Designing an antibody Fv against a Streptomyces phosphopantetheine-binding protein

The target is a phosphopantetheine-binding protein from an unclassified Streptomyces, or possibly one domain of it.

Target sequence: MAALDEITNVIAEIIEEFTGIPAADVDRNKAFSSDLGIDEPTKNEIVKGIEERCDVKIDGSDSKEFATVGDAVDHIYTHRN

Starting Fv, with each chain numbered sequentially: VH: QVQLVQSGAEVKKPGSSVKVSCKASGGRFSKFAYSWVRQAPGQGLEWMGWIIPIDGTTNYAQKFQGRVIITADESSNTAYMELNSLKSEDTAVYYCAKHLRYIGSDLSYDKFLALAIWGQGTMVTVSS VL: DIVLTQTPLSLPVSLGDQASISCRSSQSLLLSNGDNYLHWYLQKPGQSPKLLIYKASTRKSGVPDRFSGSGSGTDFTLKISRVEAEDLGVYFCSQLSSSGTITFGAGTKLELK

Backbone model:
């Protein structure tokens, strides 16, 4: 879907900004920790960047459960509607 | 989108000072590094220094040490560059730029990478 | 300071040509993790510089794949596989030293013949 792809692209750009990981290497199946090497403090900063860029609130209890990029994408998708 | 918007052009006399602002919007401010880079007419790029707003840490190019002061205000998401004792050779466009962060280096400055987002530039003209 | 030497300083091309720009560093830019702290920027006429390539070979998001970077240590190359009108301008290489200082090459002007 175009909306899911758009959200994924935005998150990939934010990840590149915060980490230097190429946006092209980021897709919904990538795990923050095991695939991308993103630790919890950096993931929390990325989530704050997502909130600001996407104009959405993400509770710490929800973001703690984001294991993959897709988890974040799906959360944004369901909570923007 | 992430943007850096700089203050307007300035005309200054030799011996005076200039302070250029750089307001960040559409993204996170405090935990990124910001550089100031200038370009004299028809010349290349010359790095002046950087700041990390969250703790105020700065590093200046040796050429500008003692003349440049880079500061940041977290509450307004704004970085500033002040250049003192202006000379005609300080006539240039002054850019602010936001670094990518980087999590894969072992250098003490390993949280900074390339300059990903640039302001529009501020022309400073120093003439008598 | 680390000196970056770009060659050529001016590169006349026809649209559709391949173009190659060299950047040589006075000291190795290779980090212990295998990354090279060498970056490429394009400044189009009347515009701010724009990041093209970081860490020698990684394209910034939104940069066309006709741009490629290569090299390691002291010798780096930016290539454009097929020059388009929007590619004209001045190309700069840049580095960040272990002391936290940044330097730029003098620039390479890519211009029409």
């Amino acid at each position: 879907m175009a909306a899911l792809d758009e959200i994924t692209n935005v998150i990939a750009e934010i990840i590149e900004e915060f980490t230097g990981i190429p946006a092209a290497d980021v897709d919904r199946n990538k795990a923050f920790s095991s695939d991308l090497g993103i630790d919890e403090p950096t993931k929390n900063e990325i989530v704050k960047g997502i909130e600001e860029r996407c104009d959405v609130k993400i509770d710490g209890s929800d973001s703690k459960e984001f294991a993959t990029v897709g988890d974040a994408v799906d959360h944004i998708y369901t909570h923007r509607n | 989108q992430v943007q850096l918007v700089q203050s307007g052009a300035e005309v200054k006399k030799p011996g005076s000072s200039v302070k250029v602002s750089c307001k960040a919007s559409g993204g996170r401010f405090s935990k990124f590094a910001y550089s100031w880079v200038r370009q004299a007419p028809g010349q290349g790029l010359e790095w002046m220094g950087w700041i990390i707003p969250i703790d105020g840490t700065t590093n200046y190019a040796q050429k500008f040490q003692g003349r440049v002061i880079i500061t940041a205000d977290e509450s307004s998401n704004t970085a500033y560059m002040e250049l003192n004792s202006l000379k005609s050779e300080d006539t240039a466009v002054y850019y602010c730029a936001k670094h990518l962060r980087y999590i894969g280096s072992d250098l003490s400055y390993d949280k900074f990478l390339a300059l990903a987002i640039w302001g529009q530039g501020t022309m400073v003209t120093v003439s008598s | 300071d680390i000196v970056l030497t770009q060659t050529p300083l001016s590169l006349p091309v026809s649209l559709g040509d391949q173009a190659s720009i060299s950047c040589r560093s006075s000291q190795s830019l290779l980090l212990s993790n295998g990354d090279n702290y060498l970056h490429w920027y394009l400044q189009k006429p009347g515009q701010s510089p724009k990041l093209l390539i970081y860490k020698a070979s990684t394209r910034k998001s939104g940069v066309p794949d006709r741009f490629s970077g290569s090299g390691s240590g002291t010798d780096f190359t930016l290539k454009i596989s097929r020059v388009e009108a929007e590619d004209l301008g001045v190309y700069f290489c840049s580095q960040l030293s272990s002391s936290g200082t940044i330097t730029f090459g003098a620039g390479t002007k890519l211009e029409l013949k």

All structures here are computed, and whether a change helps or harms binding is likewise a prediction that no measurement has confirmed.

1. Heavy R101, in CDR-H3, packs against target F18 and forms backbone-to-backbone hydrogen bonds with target E17 and G20. What does heavy R101->W do to the starting design? The mutant is a far poorer predicted binder, so the starting design remains the incumbent, the best so far. The model cannot place the mutant on the target with confidence. Tryptophan has the same backbone groups as arginine, so the likely trouble is its side chain: a broad, rigid ring may not fit where a flexible one does, and it gives up a positive charge beside an acidic surface.

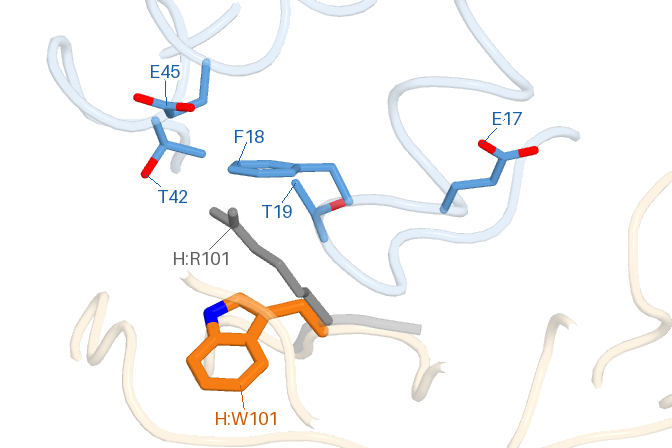
Heavy R101->W is shown near target E17, F18, T19, T42 and E45, with the old side chain gray, the new one orange and target residues blue. Here and below, any dashes link polar atoms that lie close in one sampled model; the description keeps to bonds found in a majority of the models.

2. Heavy A116, also in CDR-H3, has no lasting contact with the target. How does heavy A116->S fare? Predicted affinity increases, and this mutant becomes the incumbent. The serine hydrogen-bonds to target E17, and light K60 gains a salt bridge to the same glutamate, while heavy F32 stops packing on it. A hydroxyl adds little bulk, and it probably helps by giving the carboxylate a polar partner that alanine cannot offer.

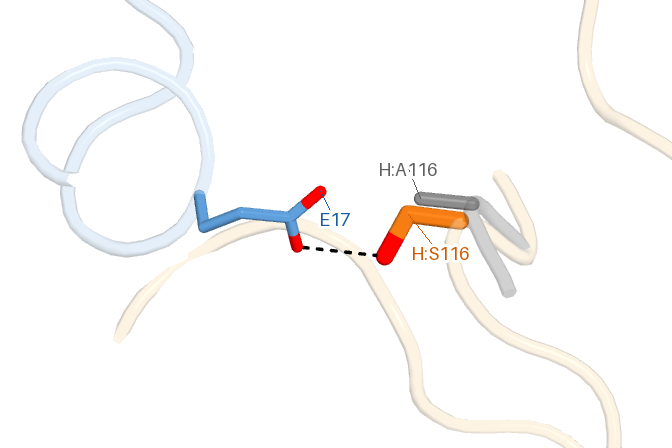
Heavy A116->S is shown with target E17.

3. In CDR-H1, heavy F32 rests against target F18. What follows from heavy F32->L? The result is a poorer predicted binder, and phenylalanine stays. Leucine still touches F18, but contacts in CDR-H3 shift: heavy Y102 loses its packing and backbone hydrogen bond with F18, while heavy R101 and I103 gain contacts along target F18 to G20. A flat phenyl ring may suit the target's ring, and support the neighboring loop, better than a branched side chain.

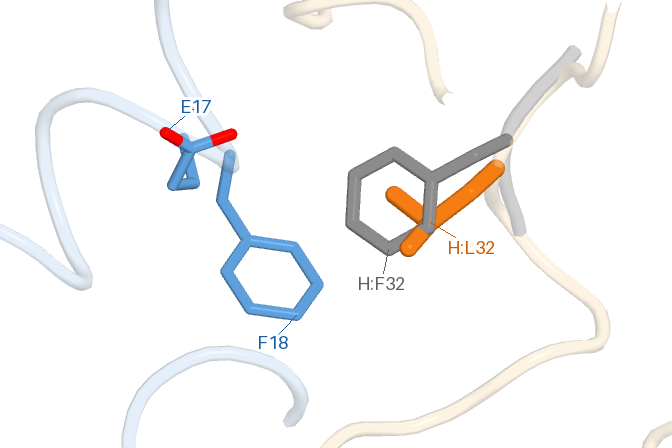
Heavy F32->L is shown with target E17 and F18.

4. The framework residue light Y54 packs on target E16 and hydrogen-bonds to it. What is the effect of light Y54->F, which removes the hydroxyl? Predicted affinity is about the same, and the incumbent stands. The hydrogen bond disappears, but the ring packs on target E16 and G20. The hydroxyl seems dispensable, perhaps because light K60 and S61 already supply polar partners for E16.

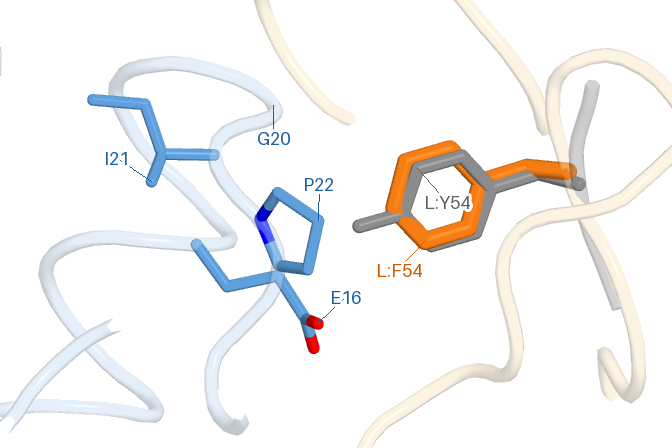
Light Y54->F is shown with target E16, G20, I21 and P22.

5. Heavy S105, in CDR-H3, hydrogen-bonds to target T42. Where does heavy S105->D leave the design? The mutant is neither a better nor a poorer predicted binder, and it is not kept. Aspartate makes no steady contact with the target. Since losing the bond to T42 has no evident cost, that bond probably contributes little.

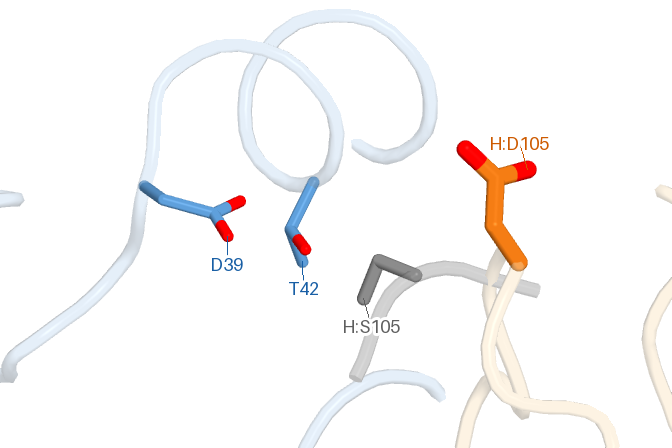
Heavy S105->D is shown with target D39 and T42.

6. Light T58, in CDR-L2, packs against P22 in a target loop. What happens with light T58->M? This mutant is a better predicted binder and takes over as the incumbent. Methionine packs on the same proline, and elsewhere heavy R28 loses its packing on target F18. With no new partner to account for the gain, a plausible reading is that a longer, flexible, nonpolar side chain covers the proline ring better than a short, partly polar one.

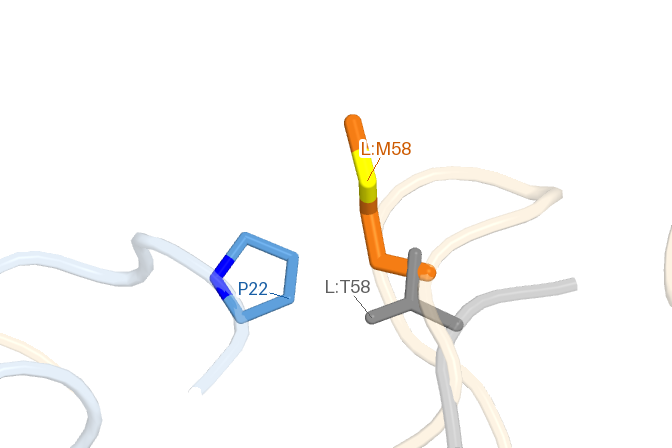
Light T58->M is shown with target P22.

7. Heavy G27, in CDR-H1, only grazes target E52. What comes of heavy G27->E? Predicted affinity hardly moves, so glycine is retained. The new residue forms a salt bridge with target R53 and a backbone hydrogen bond to E52, and heavy L100 gains packing on target G20. These additions bring no net benefit, possibly because an exposed salt bridge competes with water and the new charge also lies near the acidic E52.

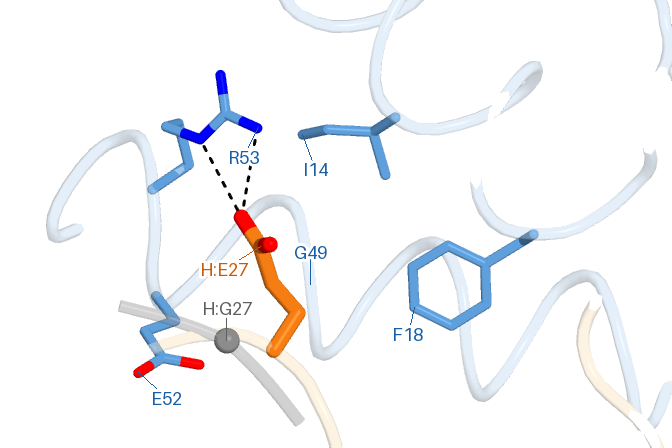
Heavy G27->E is shown with target I14, F18, G49, E52 and R53.

8. Heavy L100, in CDR-H3, packs against the helical target residues E16 and E17. How does the design respond to heavy L100->K? Predicted affinity decreases sharply, and the replacement is discarded. No reliable binding arrangement emerges for the mutant. Lysine looks like a natural partner for glutamates, but these residues also have nonpolar stems, which leucine can cover. A charge in that close-packed spot would probably lose its water without reaching a position where it can pair well.

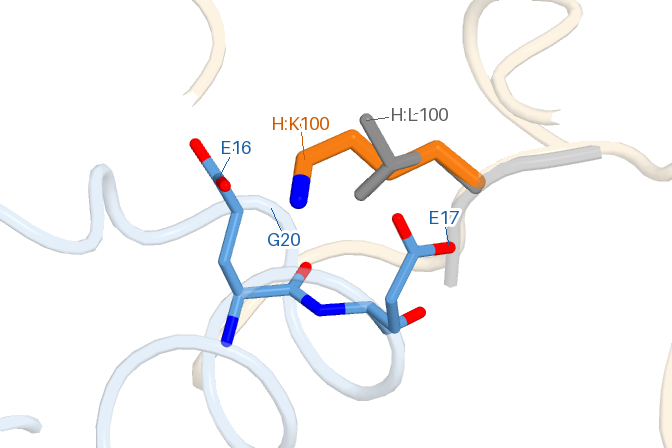
Heavy L100->K, laid onto the earlier design's pose, is shown with target E16, E17 and G20.

9. Heavy R28, in CDR-H1, forms a salt bridge with target E45 but also lies against the like-charged target K48. Heavy D110, in CDR-H3, has no steady target contact. What does heavy R28->Y/D110->L do? Predicted affinity increases, making this the new incumbent. Y28 packs on target F18, while L110 makes no steady contact either. Heavy F32 regains packing on target E17, heavy R101 shifts contacts from target T19 to F18, and heavy K31 stops packing on E45. Tyrosine may help by adding a ring beside F18 and removing repulsion from K48, and leucine by removing negative charge near an acidic target. Neither replacement is tested alone, so the credit belongs to the pair.

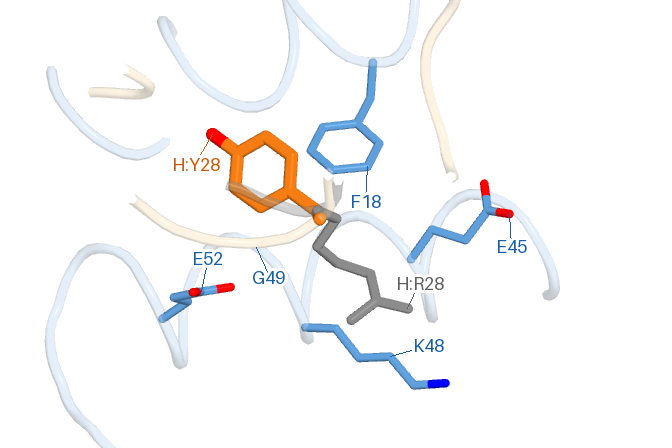
Heavy R28->Y is shown with target F18, E45, K48, G49 and E52.

10. Heavy K31, in CDR-H1, now makes only glancing contact with target E45. What is the result of heavy K31->H? Predicted binding is essentially unchanged, and the incumbent is kept. Histidine also just brushes E45. Although lysine forms a salt bridge there in the starting design, the position appears to contribute little in this one.

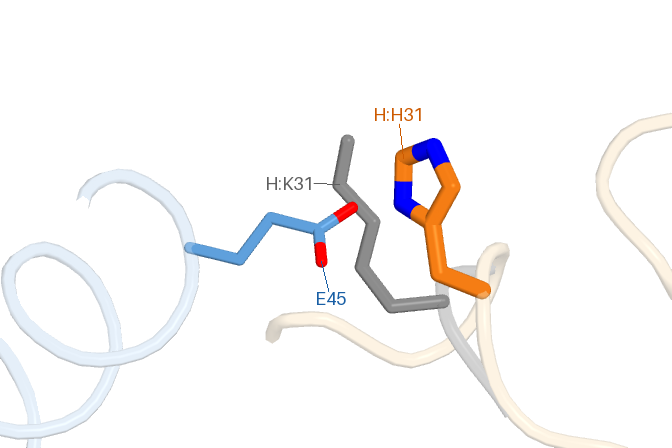
Heavy K31->H is shown with target E45.

11. In the incumbent, the backbone of heavy G27 hydrogen-bonds to target E52, and heavy F32 packs on target E17 and F18. How does heavy G27->E/F32->Y compare? It is a much poorer predicted binder, and neither replacement is carried forward. Heavy E27 merely grazes target K48 and E52, without the backbone bond, and Y32 packs on F18 but no longer on E17. Because G27->E is neutral in mutant 7, suspicion falls on the added hydroxyl, which may crowd the site. However, CDR-H1 has since acquired Y28, so the glutamate could also be responsible.

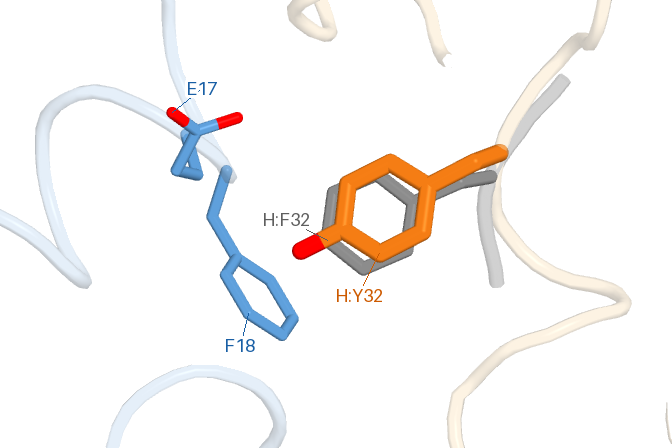
Heavy F32->Y is shown with target E17 and F18.

12. With heavy G27 bonded through its backbone to target E52, and heavy L100 lying on target E16 and E17, what does heavy G27->H/L100->N bring? Predicted affinity decreases greatly, and the incumbent stays. H27 has only a marginal contact with E52, and N100 packs on E17 alone. Light K60 loses its packing on target E16, although heavy Y28 gains packing on E52 and a hydrogen bond to the backbone of target K48. Together with mutant 8, this suggests that heavy position 100 needs a nonpolar side chain, but the histidine's share of the loss cannot be separated out.

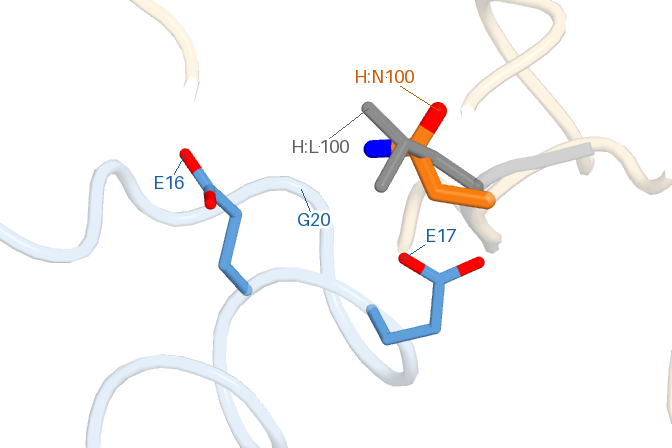
Heavy L100->N is shown with target E16, E17 and G20.

13. Light Y54 now packs across target E16, G20 and P22, and still hydrogen-bonds to E16. What is the effect of light Y54->V? The mutant is a poorer predicted binder, so tyrosine remains. Valine makes no steady target contact, and new packing of light M58 on E16 does not make up for it. Since phenylalanine is tolerated in mutant 4, the useful feature is probably the ring, which reaches from the target helix to the adjoining loop.

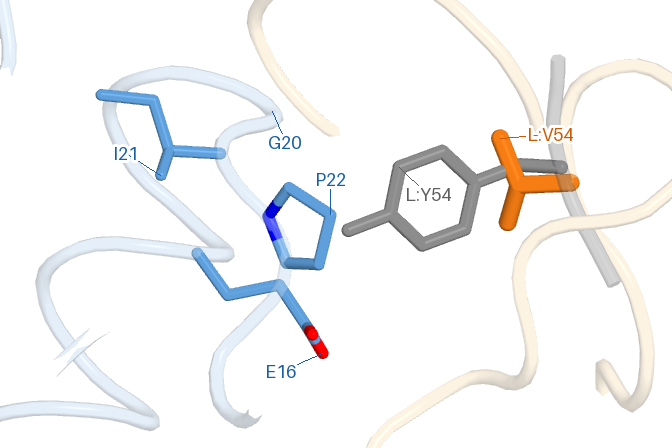
Light Y54->V is shown with target E16, G20, I21 and P22.

14. Light K60, in CDR-L2, packs on target E16 and forms salt bridges with E16 and E17, while heavy G27 has its backbone bond to target E52. What happens with heavy G27->D/light K60->N? Predicted affinity decreases steeply, and both replacements are dropped. The model finds no convincing way to seat this mutant on the target. Asparagine lacks both the reach and the charge of lysine, so loss of the salt bridges is a likely cause. Aspartate also adds negative charge near E52, and the two effects cannot be told apart here.

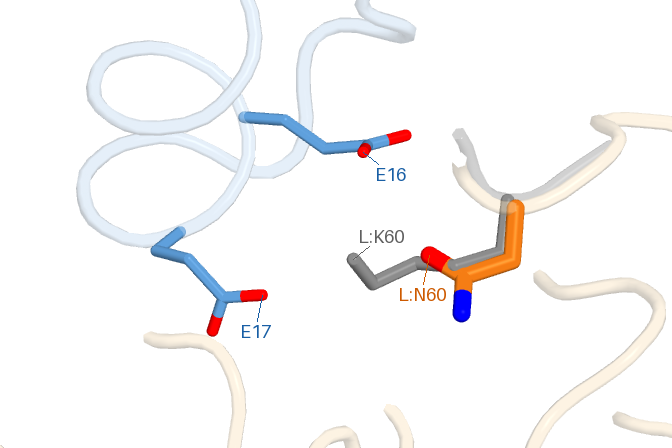
Light K60->N, laid onto the earlier design's pose, is shown with target E16 and E17.

15. Light K55, in CDR-L2, has only a faint contact with target G20. How does light K55->S turn out? It gives a far poorer predicted binder, and the incumbent holds. Serine has no steady contact with the target, but losing so slight a touch does not explain so large a drop. The lysine may provide longer-range attraction to the acidic target or help shape the nearby binder loops.

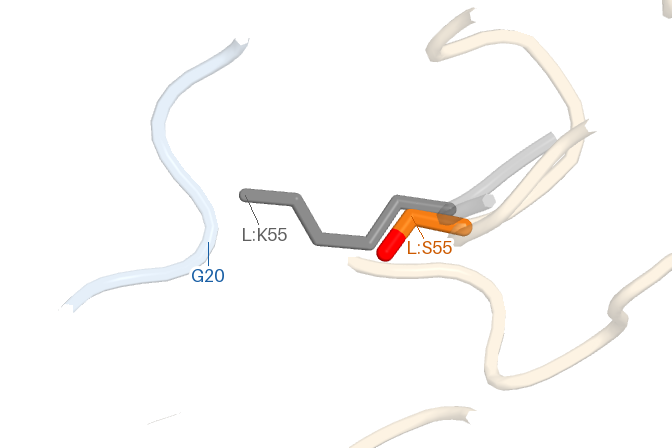
Light K55->S is shown with target G20.

The best design overall is mutant 9, which carries heavy R28->Y/D110->L/A116->S and light T58->M. It is a far better predicted binder than the starting Fv, and its interface is modelled with confidence.

Final sequence: VH: QVQLVQSGAEVKKPGSSVKVSCKASGGYFSKFAYSWVRQAPGQGLEWMGWIIPIDGTTNYAQKFQGRVIITADESSNTAYMELNSLKSEDTAVYYCAKHLRYIGSDLSYLKFLALSIWGQGTMVTVSS VL: DIVLTQTPLSLPVSLGDQASISCRSSQSLLLSNGDNYLHWYLQKPGQSPKLLIYKASMRKSGVPDRFSGSGSGTDFTLKISRVEAEDLGVYFCSQLSSSGTITFGAGTKLELK

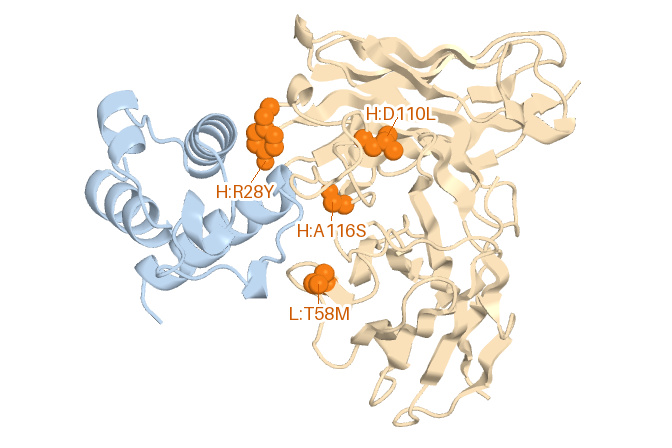
The whole final complex is shown with the target pale blue, the binder pale orange and the side chains that differ from the start as orange spheres.

The predictions favor a binder centered on target E16 through P22, where a helix runs into a loop. For the acidic E16 and E17, they favor positive charges and hydrogen-bond donors, supplied by heavy K98 and S116 and light K60 and S61, together with nonpolar cover from heavy L100. Target F18 suits aromatic neighbors, heavy F32 and probably Y28. Heavy R101 and I103 pair their backbones with target E17, T19 and G20, while the arginine also reaches target E45 and the isoleucine packs on target I38. Along target G20 and P22, the preference is for an aromatic ring at light 54 and a longer nonpolar side chain, methionine, at light 58.

The predictions argue against tryptophan at heavy 101, leucine at heavy 32, lysine at heavy 100, valine at light 54 and serine at light 55. Tyrosine at heavy 32, asparagine at heavy 100 and asparagine at light 60 are also suspect, though each appears only alongside a replacement of heavy G27, which never improves on glycine. Polar contacts toward target T42 and R53 seem to matter little to predicted affinity, compared with well-matched packing and charge around E16 to P22.